# Side-chain changes in a minibinder against FLJ37770-like protein

The target is FLJ37770-like protein from Endopterygota, possibly a single domain of it.

Target sequence: MNFEQRANIKFCFKLGKTFTETHNLMKQVYGDNCVARASVYEWYTRFKNGREDINDDAHTGRPKSTINENSIEVVRNFIKHEPKSSVRYMEMELNITKSTIYRILTEHLGLQKVGLVTR

Starting binder: SERMAKFLRFNRLAARIALDAFREKAAEDGDENAEEKLRALTRRLRSLVADNLALFREEYGDQ

Backbone model:
Amino acid sequence: MNFEQRANIKFCFKLGKTFTETHNLMKQVYGDNCVARASVYEWYTRFKNGREDINDDAHTGRPKSTINENSIEVVRNFIKHEPKSSVRYMEMELNITKSTIYRILTEHLGLQKVGLVTR
Amino acid sequence: SERMAKFLRFNRLAARIALDAFREKAAEDGDENAEEKLRALTRRLRSLVADNLALFREEYGDQ
């Protein structure tokens, strides 16, 4: 039961929805079967903090510059579904710096520089 | 199954709300590039829904 609701919380986070918006949608669809608000908050925060907890060198609201399993996964999933996206567009959508996205695409995902849909 | 049906309903509803919110904001602001941006959002939502469904199918199988 809880796996699909956790997947939906991650889905809403990736869409850019707030915790409150996410919980409201969960209640709308699952009603009495919705996991507790505290559980939604815990998992939403875990998905959010997975990128922040690993990124020790970025305490501000500015884009993330750290390469880790979470940032690699975020970029990989994004480009898998939007392969024509520019690095600038990805920076805006993912809140990860352009240089970090470029390195993830080339060094960790094996994409060639000329294969990137940038510039 | 009822579990899959609710999961799909959630994904479709979340995507619909995002699209409607975009249309509402674009109409309010008079954004000349709204249609192009809407197409991009639609592609992104389709991809995210497909990924989410794949995770569900890996966990529960196709009922």

All structures and mutation effects described here come from computation, and none has been measured in an experiment.

## Helix 1 and the target surface from E4 to Y30

The first mutant, R3→K + L13→K, reduces predicted binding. In the starting binder, R3 forms a salt bridge with target E4, and L13 rests against target L25 and Q28. Lysine keeps the charge at position 3 but brings a new one to the largely nonpolar contact at 13. The mutant cannot be placed reliably on the target, and either mutation could be responsible, so the starting binder remains the working design.

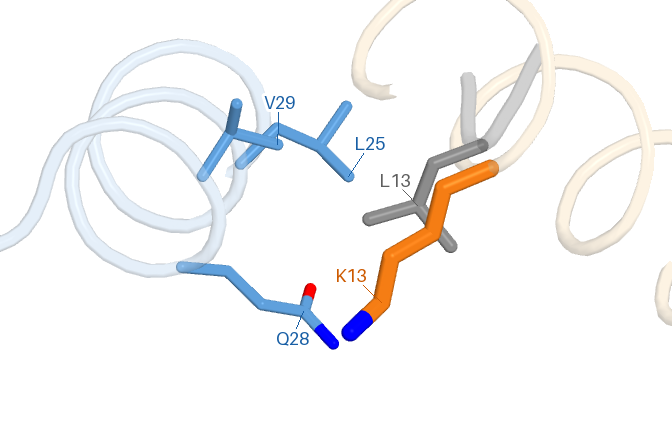
L13→K overlaid on the earlier pose near target L25, Q28 and V29, with the old side chain gray, the new one orange and target residues blue. In every panel, a dashed line is a polar contact in that particular model; some don't hold up in repeat predictions, and the text doesn't count them.

Predicted binding also falls with R3→P + L45→S. The binder gives up both the arginine that pairs with target E4 and the helix 2 leucine that touches target L15, and no dependable pose emerges. Proline can distort a helix and serine offers little nonpolar surface, so each is a plausible cause.

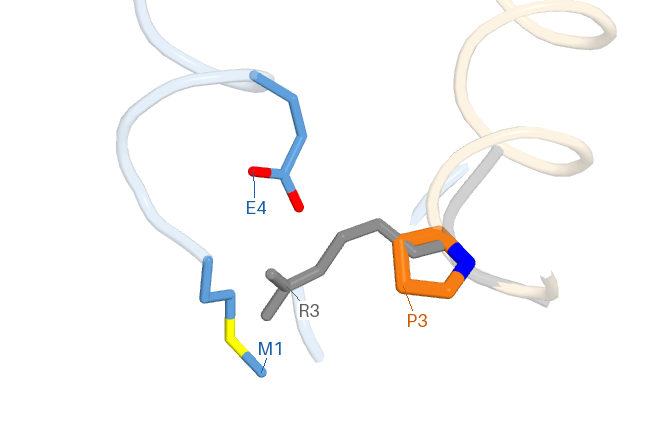
R3→P superimposed on the earlier pose, beside target M1 and E4.

With R9→Y + F10→E, predicted binding is greatly reduced. Binder R9 only grazes target Q28 and V29, whereas F10 sits in a mostly hydrophobic pocket formed by target N8, C12, L25, M26, V29 and Y30. The mutant's placement is uncertain. Burying a carboxylate in that pocket is probably costly, though this pair cannot separate that effect from the tyrosine's.

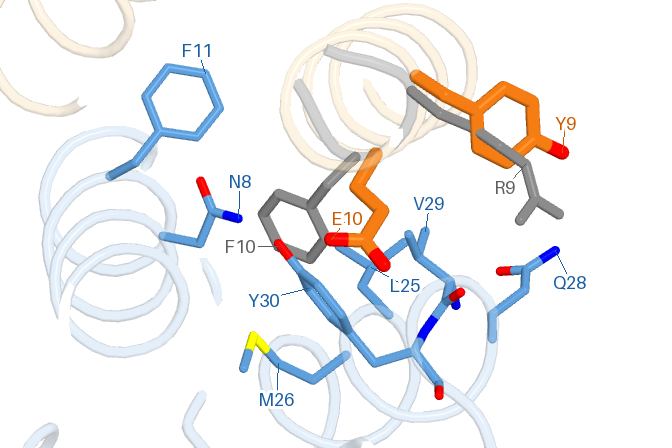
R9→Y + F10→E on the earlier pose, with target residues including N8, L25, M26 and V29.

R3→G on its own reduces predicted binding and leaves the binding mode unresolved. Glycine has no side chain to lie against target E4 or pair with its charge, and it tends to loosen a helix. Either effect could explain why arginine does better.

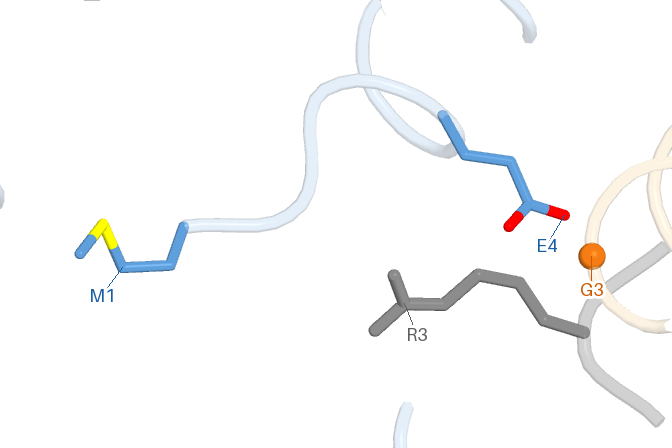
R3→G beside target M1 and E4.

F10→Q + F56→N brings a large drop in predicted binding. Two binder rings disappear, one from the pocket around target L25 and M26 and one from alongside target E4, and the complex has no convincing model. Both replacements are neutral amides, which suggests that losing aromatic surface is damaging even without adding a charge.

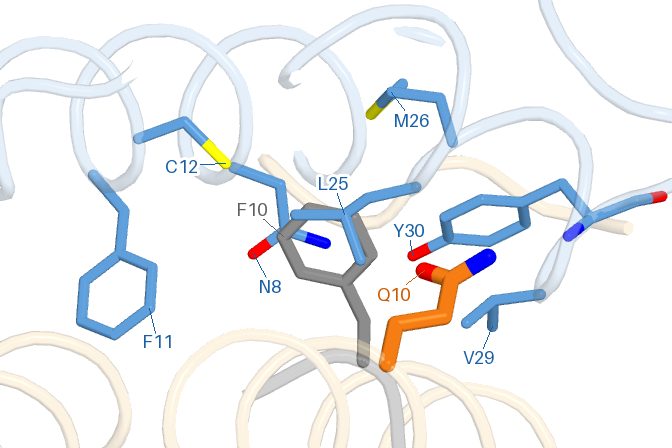
F10→Q on the earlier pose, among target N8, F11, C12, L25, M26, V29 and Y30.

## Helix 2 against target F11 and E4

V49→M improves predicted binding and becomes part of the working design. Both valine and methionine at this binder position contact the ring of target F11. Since the partner stays the same, the contacts alone do not explain the gain. The longer, flexible methionine may fit the ring more closely, and it generally suits a helix better than β-branched valine.

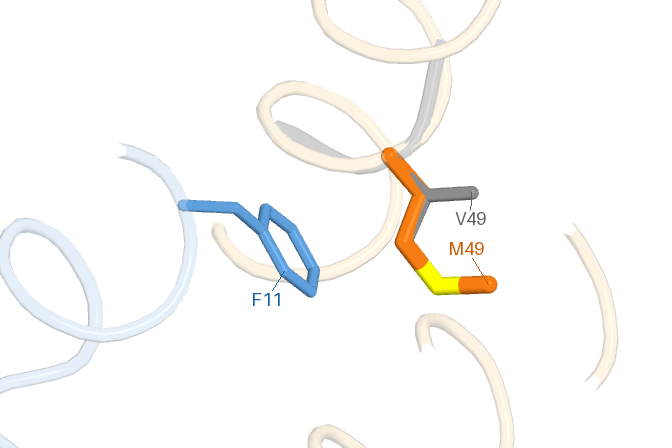
V49→M next to target F11, with the old binder overlaid on the new pose.

Adding I17→L + F56→Y improves predicted binding greatly, and both mutations are carried forward. Binder residue 17 only skims target K17 and L25 before and after, while Y56 lies against target E4 as phenylalanine did. Binder R3 even loses its salt bridge to E4, so the contacts offer no clear reason for the gain. Leucine may favor the helix, and tyrosine's hydroxyl may suit the polar surroundings of E4, but neither mutation can be credited alone.

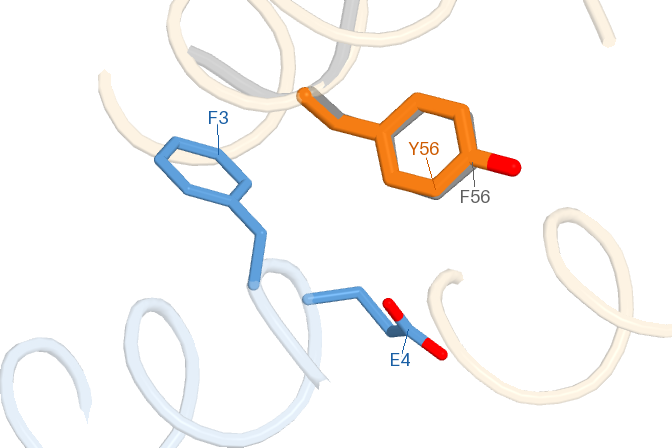
F56→Y near target F3 and E4, with the old binder superimposed on the new pose.

## The binder's aromatic contacts

F10→E, made alone in the updated working design, sharply reduces predicted binding. The binder's phenylalanine nestles among target N8, C12, L25, M26 and V29, and with glutamate there is no trustworthy pose. This time the loss belongs to position 10. As in the earlier glutamate and glutamine mutants, a polar side chain appears to be a poor substitute for a ring in this pocket.

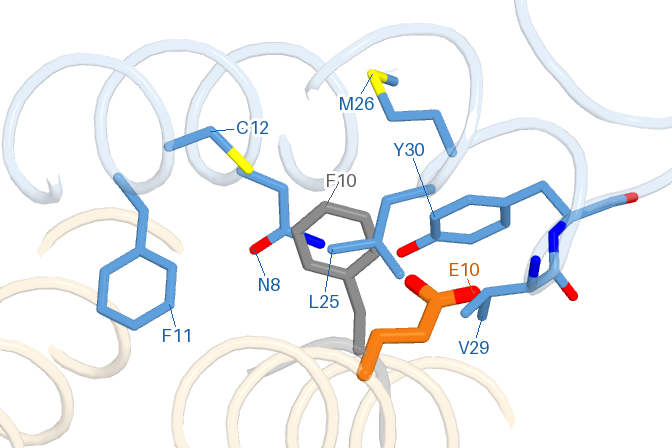
F10→E on the earlier pose, surrounded by target N8, F11, C12, L25, M26, V29 and Y30.

Predicted binding is much reduced by F7→M + L45→W. In the working design, F7 lies across target E4 and N8, and L45 meets target L15. Methionine lacks the flat face of a ring, and tryptophan may be too bulky beside L15. Without a reliable model of the mutant, both explanations remain tentative.

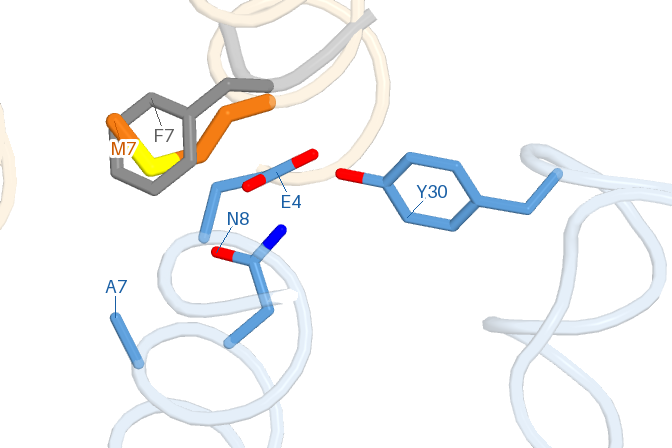
F7→M overlaid on the earlier pose, near target E4, A7, N8 and Y30.

The single mutation Y56→T greatly reduces predicted binding. Where the binder's tyrosine presses against target E4, threonine hardly reaches target F3, E4 or A7. Binder R3 and Y60 also lose their packing against E4. The ring at 56 therefore seems to support a cluster of side chains around this glutamate, whose methylene groups offer a surface to pack against despite the charged tip.

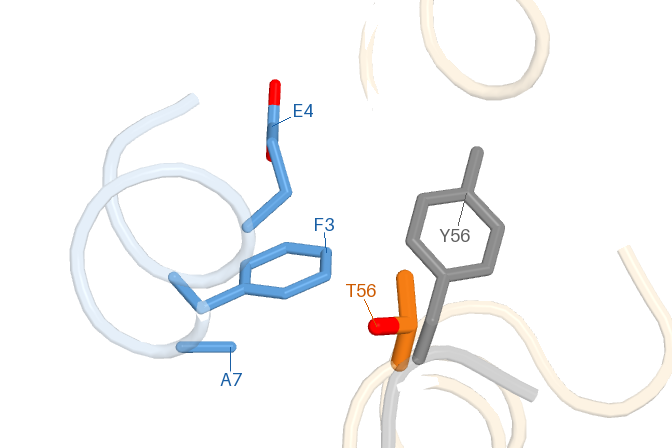
Y56→T with target F3, E4 and A7.

## The rim of the interface

A18→T + L45→I improves predicted binding, and the pair joins the working design. Binder A18 makes only glancing contact with target K17, but threonine's hydroxyl forms a hydrogen bond to it. Isoleucine at 45 keeps the hydrophobic contact with target L15 in a different shape. The new bond is an appealing explanation, although the gain could come from either mutation.

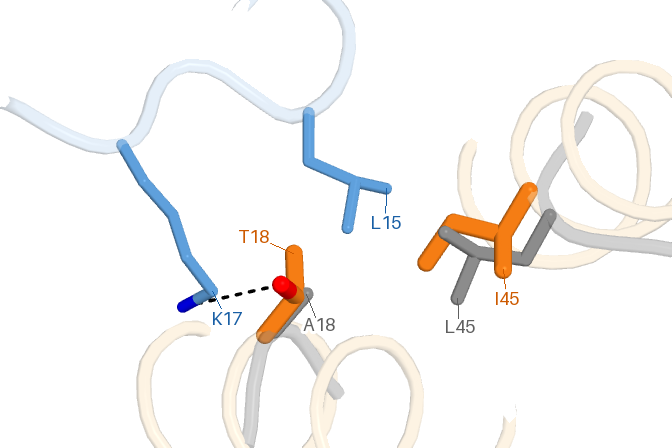
A18→T + L45→I beside target L15 and K17.

With R3→D + L55→M, predicted binding drops steeply. Binder R3 lies against target E4, whereas the shorter aspartate scarcely meets it and brings a like charge nearby. At binder position 55, methionine keeps leucine's contact with target F3 but loses target I54. Elsewhere, binder N52 leaves target A7, and the hydrogen bond from binder Y60 shifts from the side chain of E4 to its backbone. Charge repulsion is a reasonable suspect, but the lost packing may matter too.

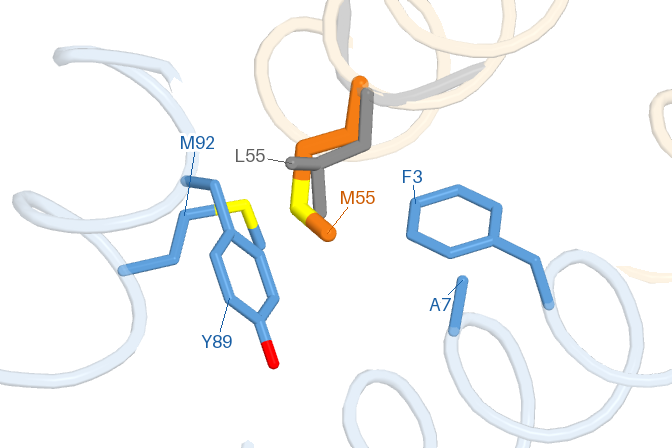
L55→M near target F3, A7, Y89 and M92, with the old binder placed on the new pose.

L13→I leaves predicted binding essentially unchanged. Both isomers touch target L25, suggesting that this binder position cares more about nonpolar bulk than about branching. The working design keeps leucine.

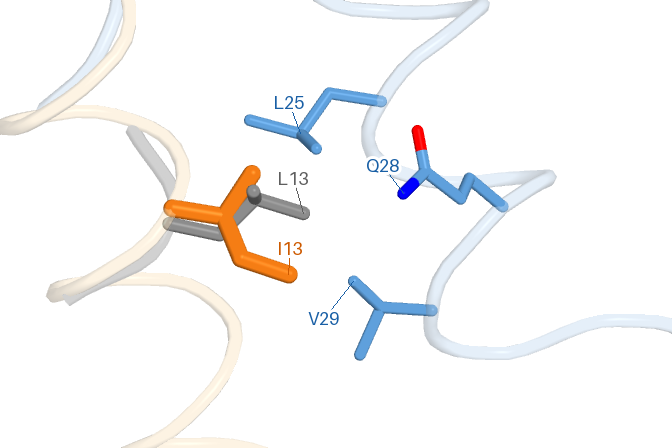
L13→I with target L25, Q28 and V29.

The mutant E59→F + Y60→N has reduced predicted binding. Binder F59 retains the contact with target F3 and adds target M1. N60, however, makes no lasting contact, whereas tyrosine packs against target F3 and E4 and hydrogen-bonds to E4. Binder R3 trades its packing against E4 for a salt bridge, and binder L55 gains target A7. Possibly these additions fail to make up for the missing tyrosine.

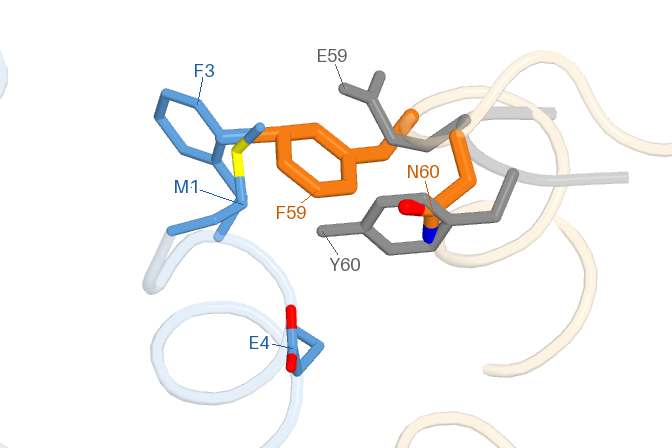
E59→F + Y60→N beside target M1, F3 and E4.

Predicted binding is about the same after E59→R, so the working design retains glutamate. Either side chain leans on target F3, although binder L55 loses its own contact with F3 in the mutant. Tolerance of a charge reversal suggests that position 59 uses mainly the aliphatic part of its side chain.

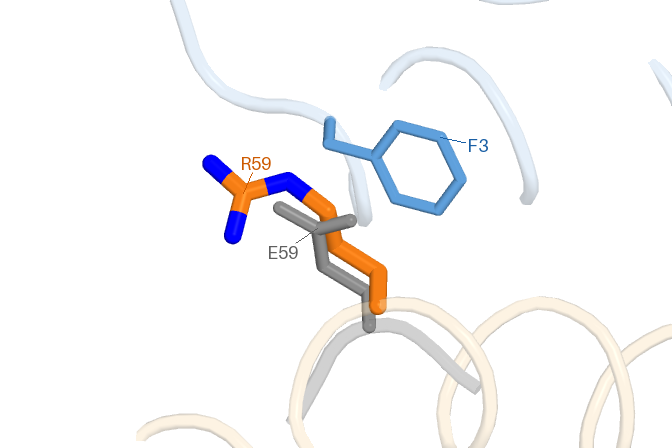
E59→R next to target F3.

## Around target A7 and N8

F7→K + Y56→H strongly reduces predicted binding. In place of the binder ring lying on target E4 and N8, lysine hydrogen-bonds to both and still packs against E4. Histidine at 56 loses tyrosine's hold on E4 and finds no stable partner. Binder F10 gains target F11, but binder N11 loses its hydrogen bond to target N8, while binder N52 and L55 lose target A7 and F3, respectively. New hydrogen bonds, which must compete with water, apparently cannot offset these losses.

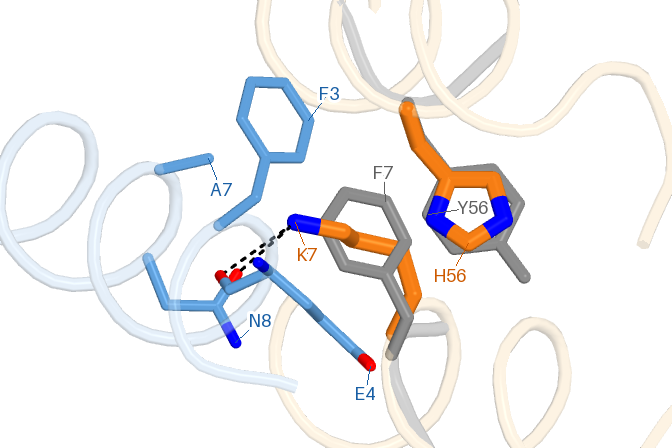
F7→K + Y56→H near target F3, E4, A7 and N8, with the old binder overlaid on the new pose.

Predicted binding is reduced with M49→V + N52→Y. Binder residue 49 still touches target F11, but returns to the valine that fared less well earlier. Binder Y52 keeps asparagine's contacts with target A7 and F11 and reaches target K10 and K14, at the cost of the hydrogen bond to target N8. Binder R3 regains its salt bridge to target E4, and binder K6 and F7 pick up target V29 and A7, respectively. Broader contact is thus no guarantee of improvement, and the reversion, the lost hydrogen bond or both may be responsible.

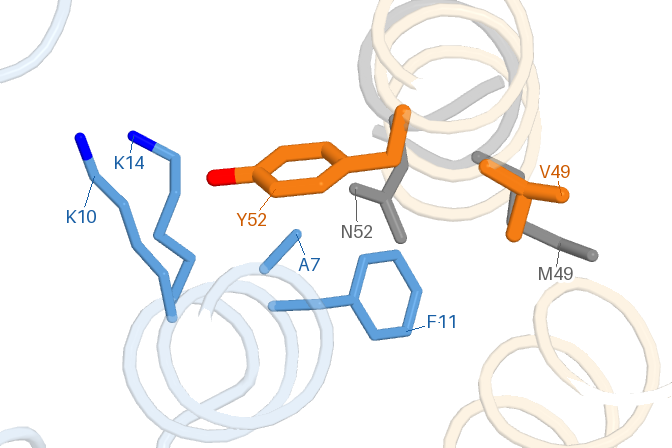
M49→V + N52→Y with target A7, K10, F11 and K14, the old binder superimposed on the new pose.

F7→V alone causes a large reduction in predicted binding. Valine keeps no consistent contact with the target, where phenylalanine spans target E4 and N8. Binder N11 also loses its hydrogen bond to N8, and a restored salt bridge between binder R3 and E4 does not compensate. Hydrophobic character without sufficient reach appears inadequate here.

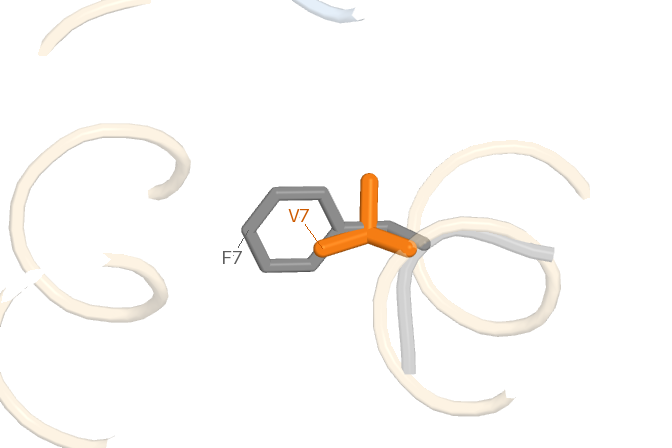
F7→V with the old binder on the new pose and no target residue near enough to draw.

F7→T likewise reduces predicted binding greatly. Threonine only brushes target E4, N8 and Y30, binder N11 again loses its bond to N8, and binder Y60 no longer packs against E4. Taken with the valine result and the paired methionine and lysine mutants, this suggests that the broad ring both covers the target surface and steadies neighboring contacts.

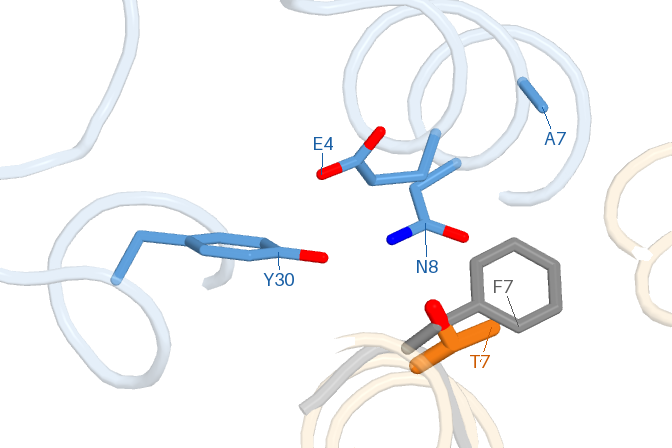
F7→T with target E4, A7, N8 and Y30.

## The whole interface

The best design overall carries I17→L + A18→T + L45→I + V49→M + F56→Y. Its predicted binding is greatly improved over the start, and its interface is modelled with confidence.

Final binder: SERMAKFLRFNRLAARLTLDAFREKAAEDGDENAEEKLRALTRRIRSLMADNLALYREEYGDQ

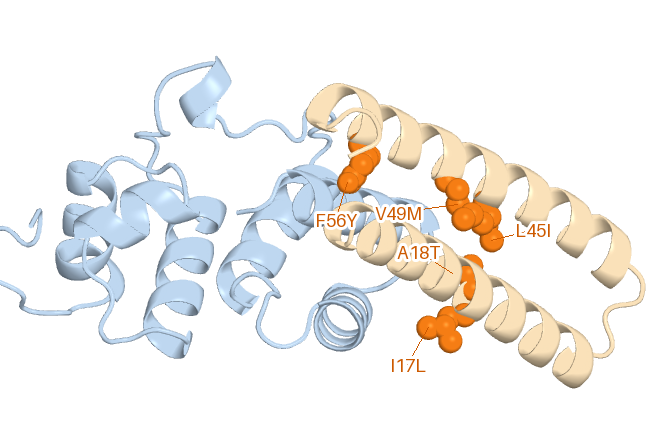
The final complex, with the target pale blue, the binder pale orange and the side chains that differ from the start as orange spheres.

The predictions favor a binder built around aromatic side chains: F10 in the pocket lined by target C12, L25, M26 and V29, F7 across target E4 and N8, and Y56 against E4. Single mutations support each of these. Binder Y60, which packs against target F3 and hydrogen-bonds to E4, also looks worth keeping, though it is changed only in a pair.

Around those rings, the favored binder presents methionine at 49 to target F11, leucine or isoleucine at 13 to target L25, and a medium-sized aliphatic residue at 45 to target L15. Its polar residues have specific partners: N11 and N52 hydrogen-bond to target N8, T18 to target K17, and R44 to the backbone of target K14, although their separate contributions are untested. Binder position 59 accepts either charge, while position 3 does best as arginine even without a persistent salt bridge.

The predictions argue against polar side chains at binder position 10, small replacements for the rings at 7 and 56, glycine at 3 and, less certainly, an acidic residue at 3 facing target E4.